# A minibinder against a putative transcriptional regulator from Spirochaetales

The target was a putative transcriptional regulator from Spirochaetales, possibly a single domain of it.

Target sequence: MDGIKERIKQVRTFLNISQREFSKRIFISPTLLGEIELGNRKVKDRTILLISTEFNVNKDWLLNGDGDMFSVPPPDIQLEKLIDIFKQLDKPLRDYLLEQSKGLLKIQKENIDKE

Starting minibinder: DEEENERLRVFLEAIIEEIEEYLKELGDDAKEEGMSEEGDEGVKLAKKILYMMEDNEEGEEKEELIEKLRDKLFKLLDEFYDEIDDEEEEKEKQ

Here is the predicted structure of the unmutated complex.
């Protein structure tokens, strides 16, 4: 049986972020988020709104399970972090990162072809 | 991080305005209740965090302090808004 506490945890798990990162983005304490996910604390309307707006979560799905989890594609938080790091690097380090990334992509393609 | 800082700054400015407006509506008699103290403390913490964010960078110790103050503020706000929601529910039952 999935209630709102399980659906909130599903959102965080899908985004692949910690309770600390999730709570930070919606401006609540990590303690409150932990209590919500355990079912020890009521989920306030303000929290529901913040989750919906920050992560593009479908409010009807969050409240009662109707429809899809996301109303639009959610933010790619891992990509956002990578972009921020990239912007802080000097050009030689950006070039290095790009070359390593190309190498990783080539390795991934070679593994798929061998299967 | 710059985008995260901008979001935090906007949030802090918004809650300062919201809490100050709420406290202004409470009147003098209600100021001695716990909600007035939580609201005042929340505004003070939010303003302190904003001030520290505008200061010159100093390193990991400053960033750790900002994180701790943010956590304290969020816990205080959790309690503050919880009490407001309870009062609104009682009014709707009447």
């Amino acid at each position: 049986m999935d209630g709102i506490k399980e659906r909130i945890k599903q959102v965080r798990t899908f985004l692949n972020i910690s309770q600390r990162e999730f709570s930070k983005r919606i401006f609540i304490s990590p303690t409150l988020l932990g209590e919500i996910e355990l079912g020890n604390r009521k989920v306030k309307d303000r929290t529901i709104l913040l989750i919906s707006t920050e992560f593009n979560v479908n409010k009807d799905w969050l409240l009662n399970g109707d429809g899809d989890m996301f109303s639009v594609p959610p933010p790619d938080i891992q990509l956002e972090k990578l972009i921020d790091i990239f912007k802080q690097l000097d050009k030689p380090l950006r070039d290095y990162l790009l070359e390593q990334s190309k190498g990783l992509l080539k390795i991934q393609k070679e593994n798929i072809d061998k299967e | 991080d710059e985008e995260e800082n901008e979001r935090l700054r906007v949030f802090l400015e918004a809650i300062i305005e919201e809490i100050e407006e709420y406290l202004k509506e409470l009147g003098d008699d209600a100021k001695e209740e716990g909600m007035s103290e939580e609201g005042d403390e929340g505004v003070k913490l939010a303003k302190k965090i904003l001030y520290m964010m505008e200061d010159n960078e100093e390193g990991e110790e400053k960033e750790e302090l900002i994180e701790k103050l943010r956590d304290k503020l969020f816990k205080l706000l959790d309690e503050f808004y919880d009490e407001i929601d309870d009062e609104e529910e009682e009014k709707e039952k009447q």

However plausible they sound, the structures and binding effects described here were computed, not measured.

## The rim of the interface

Let's begin with E4D, K75Y and D85S, which together seemed favorable to predicted binding in the starting design. In the binder's first helix, Glu4 had formed a salt bridge with target Lys24 while sitting near the like charge of target Glu21. The shorter Asp4 gave up both, only grazing Lys24. In the third helix, positions 75 and 85 brushed target Ser29 and Lys44, respectively, before and after. Relief of repulsion may have helped, but no edit could be credited alone. This mutant became the baseline.

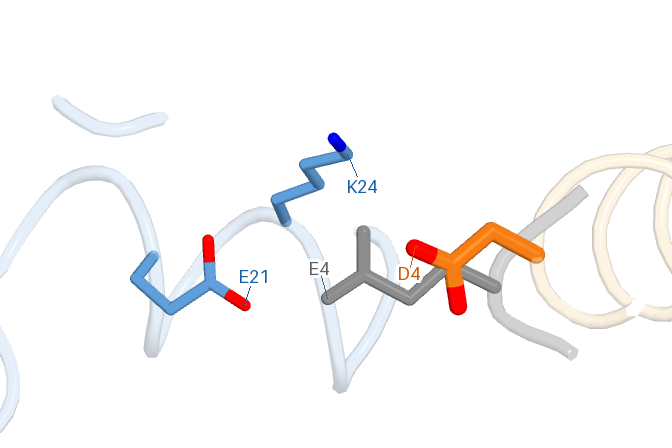
E4D beside target Glu21 and Lys24, with the old side chain in gray, the new one in orange and target residues in blue. Each close-up shows one of several predicted models, with close polar atoms joined by dashes; a bond that most other predictions lack is treated as absent in the text.

## The third helix and the target's loops

The predicted outcome of F74S, E79A and D86E was a large loss of binding. Binder Phe74 had rested against a target loop made of Phe27, Ile28 and Ser29, while Glu79 and Asp86 paired with target Arg41 and Lys44. The mutant could not be placed reliably on the target. Serine offers little of a ring's nonpolar surface and alanine cannot form a salt bridge, so either loss might have mattered. I'll keep the same baseline whenever a mutant fails to improve on it.

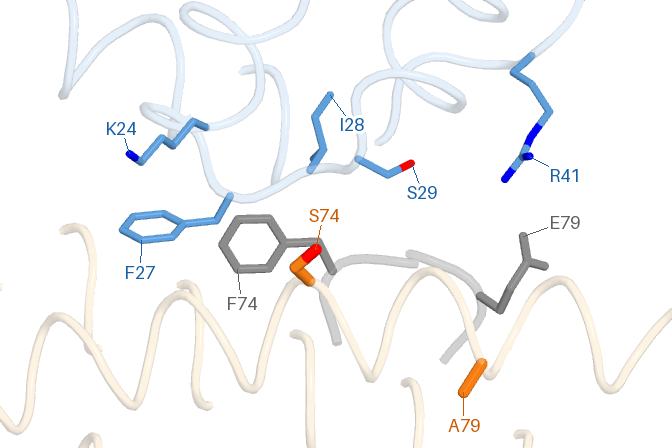
F74S and E79A with target Lys24, Phe27, Ile28, Ser29 and Arg41.

## The binder's ends

Next to the baseline, the D1S and E92A mutant was predicted to bind better. Binder Asp1 had been close to target Asp84, and the neutral Ser1 made no lasting contact. Position 92, near the other end, had no regular partner either way. Removing an acid from beside another acid was a plausible source of the gain. Both edits were carried forward.

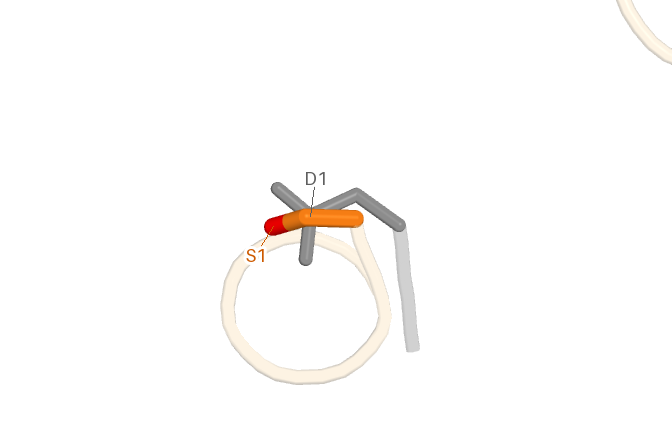
D1S, with no target residue near enough to be drawn.

## Around target Phe27

Computed binding strength for F11Y with F74A was far lower than for the baseline. Binder Phe11 and Phe74 had both leaned on target Phe27, from the first and third helices. Tyrosine kept a ring at 11, but alanine left just a methyl group at 74, and no dependable complex emerged. That made the missing ring the likelier culprit.

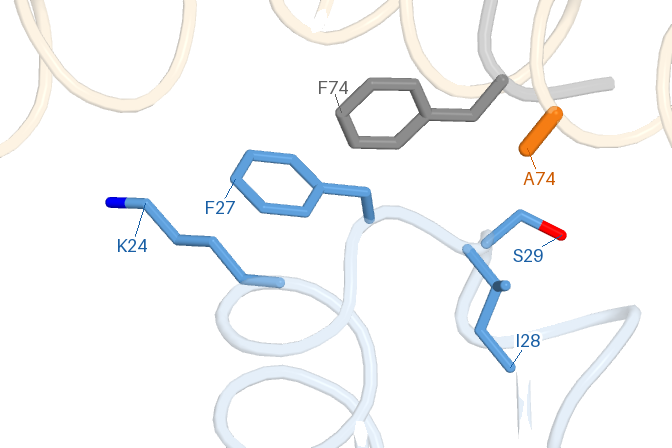
F74A with target Lys24, Phe27, Ile28 and Ser29.

For F11Y, D28G and F74A, the predicted effect was strongly unfavorable. This was the previous mutant plus a glycine in a binder loop, where Asp28 had no consistent contact with the target. The binding mode was again uncertain, so any added flexibility did not make up for the other edits.

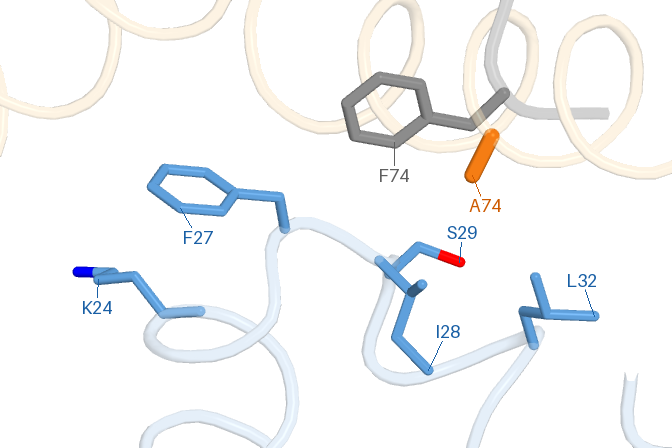
F74A with target Lys24, Phe27, Ile28, Ser29 and Leu32.

F74A and Y81F, placed in the baseline, also seemed very unfavorable to predicted binding. Binder Tyr81 had lain against target Arg46, and phenylalanine removed only its hydroxyl. With Phe11 untouched this time, the complex still could not be modelled with confidence. The common thread in these poorly placed mutants was the loss of Phe74.

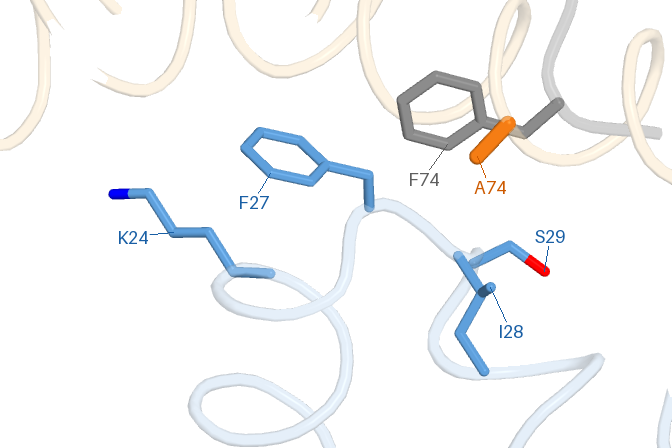
F74A beside target Lys24 and the loop residues Phe27, Ile28 and Ser29.

The outcome of L8M, D78N and E89K was a steep loss of predicted binding. Binder Leu8 had touched target Phe27, and Glu89 had just reached target Lys42. Binder Asp78 had hydrogen-bonded to target Ser29, including its backbone, while nestling against Ile28 and Leu32. No trustworthy arrangement was found for the mutant. Asparagine replaces an accepting oxygen with a donor group, which might have spoiled those bonds, though a new lysine near Lys42 was suspect too.

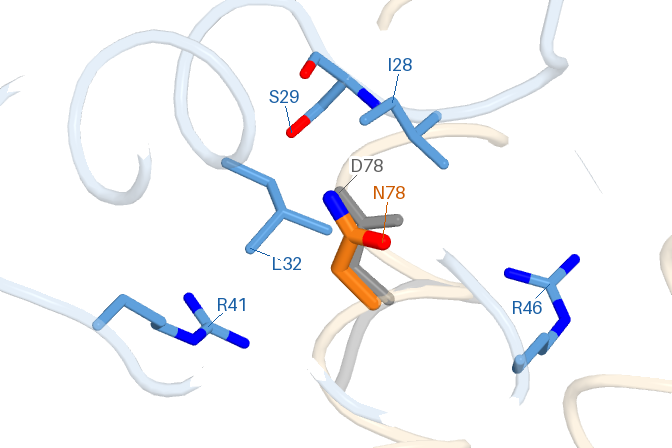
D78N laid onto the earlier design's pose, with target Ile28, Ser29, Leu32, Arg41 and Arg46.

## Target Arg46 and Arg41

Compared with the baseline, the E57K and Y81F mutant was expected to bind worse. Binder position 57, in a loop, stayed out of steady contact, and Phe81 lay against target Arg46 as the tyrosine had. Elsewhere, binder Ser85 settled against target Lys44, and binder Arg70 moved away from target Arg20. These contacts did not explain the loss. Perhaps trading an acid for a base suited this positively charged target surface poorly.

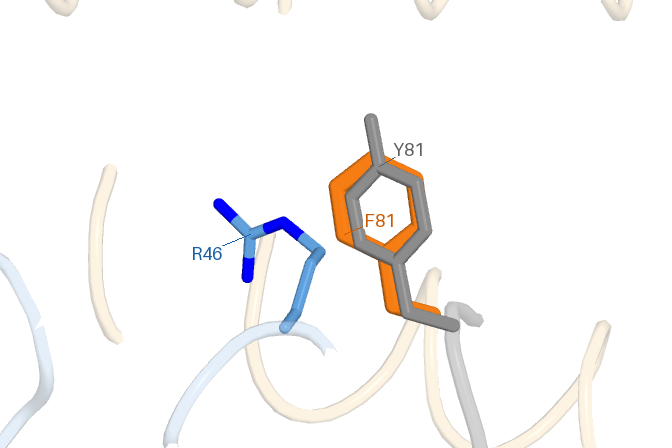
Y81F beside target Arg46.

Binding for the F11M, E79N and D82N mutant was computed to be much weaker than for the baseline. Binder Glu79 and Asp82 had both formed salt bridges with target Arg41, and the asparagines removed those charges. Methionine also replaced the ring that had met target Phe27 with a flexible chain. The mutant's position was unresolved, and either kind of change could have been responsible.

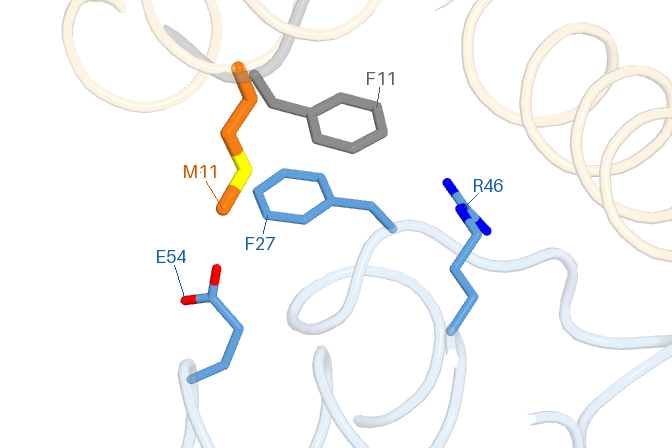
F11M laid onto the earlier design's pose, with target Phe27, Arg46 and Glu54.

## Along the first helix

The prediction for A14K with I15V came out favorable. Neither binder position held a steady target contact, before or after. Further along the same helix, however, Asp4 gained a salt bridge to target Arg25. The edits may have shifted how the helix sat, though that was only an inference. This mutant became the baseline.

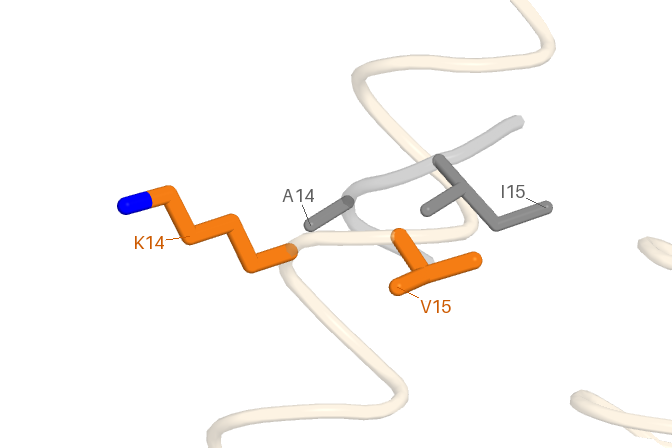
A14K and I15V, with no target residue close enough to be shown.

Adding F11W and D82Q seemed highly unfavorable to modelled binding. Binder Trp11 still met target Phe27, but binder Leu8 lost its contact with that ring, and Asp4 switched from target Arg25 to Lys24. Binder Gln82 rested against target Lys44, without the salt bridge that aspartate had made to Arg41. The bulky indole may have crowded the site, or the lost charge may have been the greater cost.

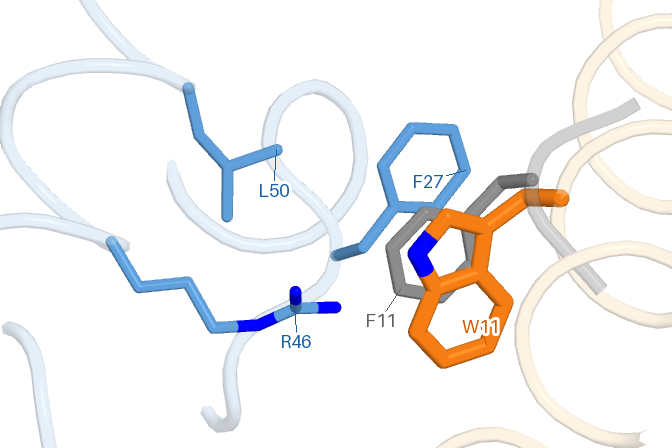
F11W with target Phe27, Arg46 and Leu50.

The expected outcome of L8I and D86A was a large drop in binding. Where binder Leu8 had sat firmly against target Phe27, the beta-branched isoleucine only skimmed Phe27 and Lys24. Ala86 gave up the salt bridge to target Lys44, and the bridges from binder Asp4 to Arg25 and Glu89 to Lys42 went too. New contacts from binder Asp71 to target Pro30 and Asp82 to Lys44 apparently did not compensate.

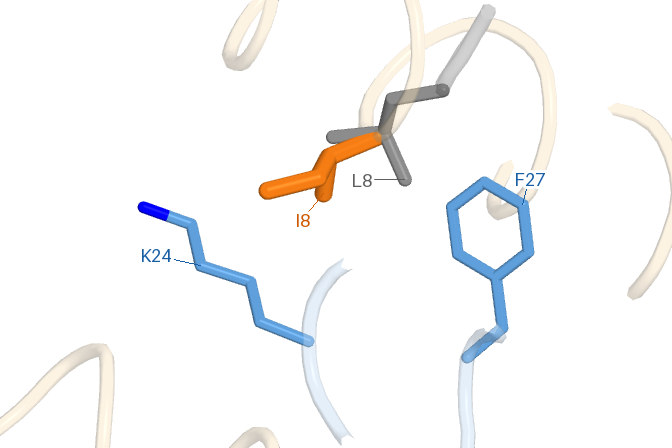
L8I with target Lys24 and Phe27.

Against the baseline, the F11Y and Y81F mutant was predicted to bind better. Binder Tyr11 kept the contact with target Phe27 and added a hydrogen bond to target Arg46, while Phe81 stayed against that arginine. Binder Glu18 gained a salt bridge to Arg46, and Asp82 came against target Lys44. In exchange, binder Asp4 and Arg7 lost their bonds to target Arg25, and Arg7 its bridge to target Glu54.

The fuller engagement of Arg46 plausibly outweighed those losses, and both edits joined the baseline. Notice that each had appeared earlier in losing mutants, which shows how companions can obscure an edit's effect.

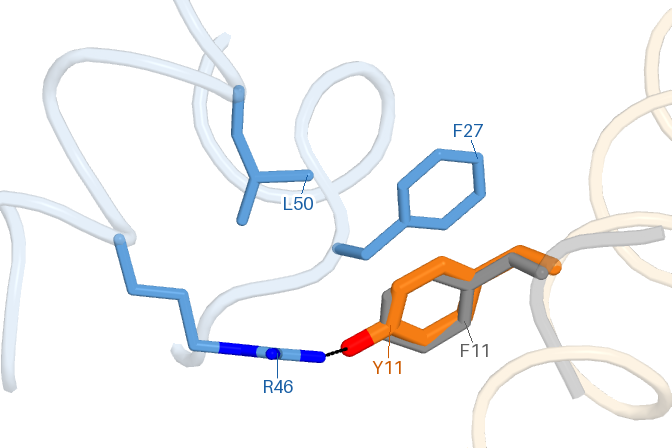
F11Y with target Phe27, Arg46 and Leu50.

## Charged and polar contacts across the site

Predicted binding strength for D71E with D78I fell far below the baseline's. Binder Asp71 had paired with target Arg20, and glutamate kept the charge on a longer arm. Isoleucine at 78, though, had no side-chain atoms able to hydrogen-bond to target Ser29. No convincing complex was obtained. As with D78N, the result suggested a need for aspartate, without isolating it.

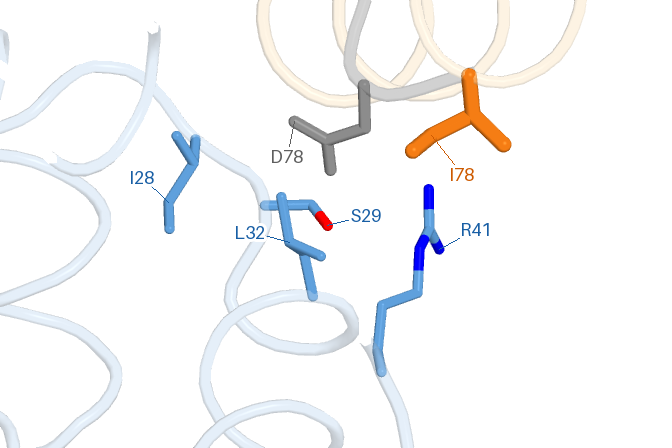
D78I laid onto the earlier design's pose, with target Ile28, Ser29, Leu32 and Arg41.

The computed effect of E3S with R70Q was about nil. Binder Glu3 had been near target Glu80, and binder Arg70 had pressed against target Lys24, both like-charge pairings. Ser3 made no steady contact and Gln70 only grazed the lysine, so lost packing may have offset reduced repulsion. Neither edit was kept.

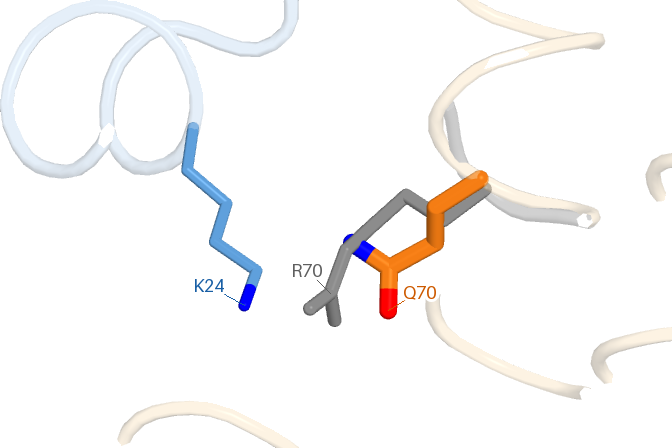
R70Q beside target Lys24.

E18Q, F81M and S85T, placed in the baseline, seemed sharply unfavorable to predicted binding. Binder Gln18 lost the salt bridge to target Arg46, Met81 still touched that arginine but without a flat ring, and Thr85 drifted from target Lys44. Binder Arg7 recovered its bonds to target Arg25 and Glu54, while Glu89 traded its bridge with target Lys42 for a position near the like-charged Asp45. A looser hold on Arg46 was a plausible cause, and the mutant was dropped.

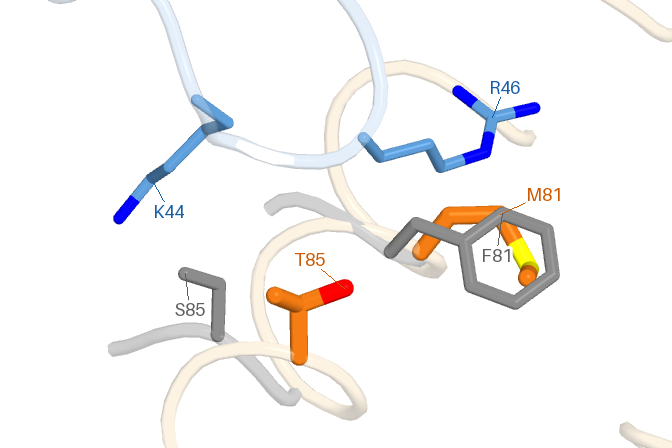
F81M and S85T with target Lys44 and Arg46.

## What the target wants

The best design carried D1S, E4D, F11Y, A14K, I15V, K75Y, Y81F, D85S and E92A. Its complex was modelled with confidence, and its predicted binding was far better than at the start.

Final sequence: SEEDNERLRVYLEKVIEEIEEYLKELGDDAKEEGMSEEGDEGVKLAKKILYMMEDNEEGEEKEELIEKLRDKLFYLLDEFFDEISDEEEEKAKQ

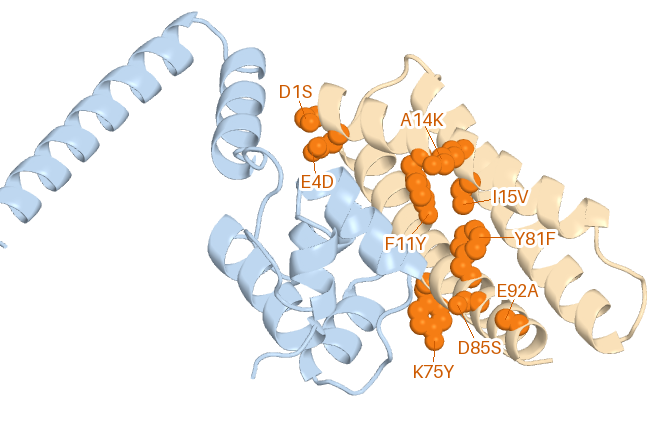
The whole final complex, with the target in pale blue, the binder in pale orange and side chains that differ from the start as orange spheres.

The predictions favored a nonpolar center around target Phe27, built from binder Phe74, Leu8 and Tyr11. Beside it, they favored a small hydrogen-bond acceptor, Asp78, facing target Ser29. Target Arg46 was best served by the hydroxyl of Tyr11, the charge of Glu18 and a ring at 81.

Around that center, they favored acids facing the target's basic residues: Glu67 and Asp71 for Arg20, Glu79 and Asp82 for Arg41, Asp86 for Lys44 and Glu89 for Lys42. Near target Asp84, a neutral residue at binder position 1 appeared preferable.

They argued against shrinking Phe74, replacing Asp78 or Leu8, putting tryptophan or methionine at 11, and neutralizing the acids that faced Arg41, Lys44 and Arg46. Since every mutant combined edits, the evidence for any one position remained indirect, and it was most consistent for Phe74.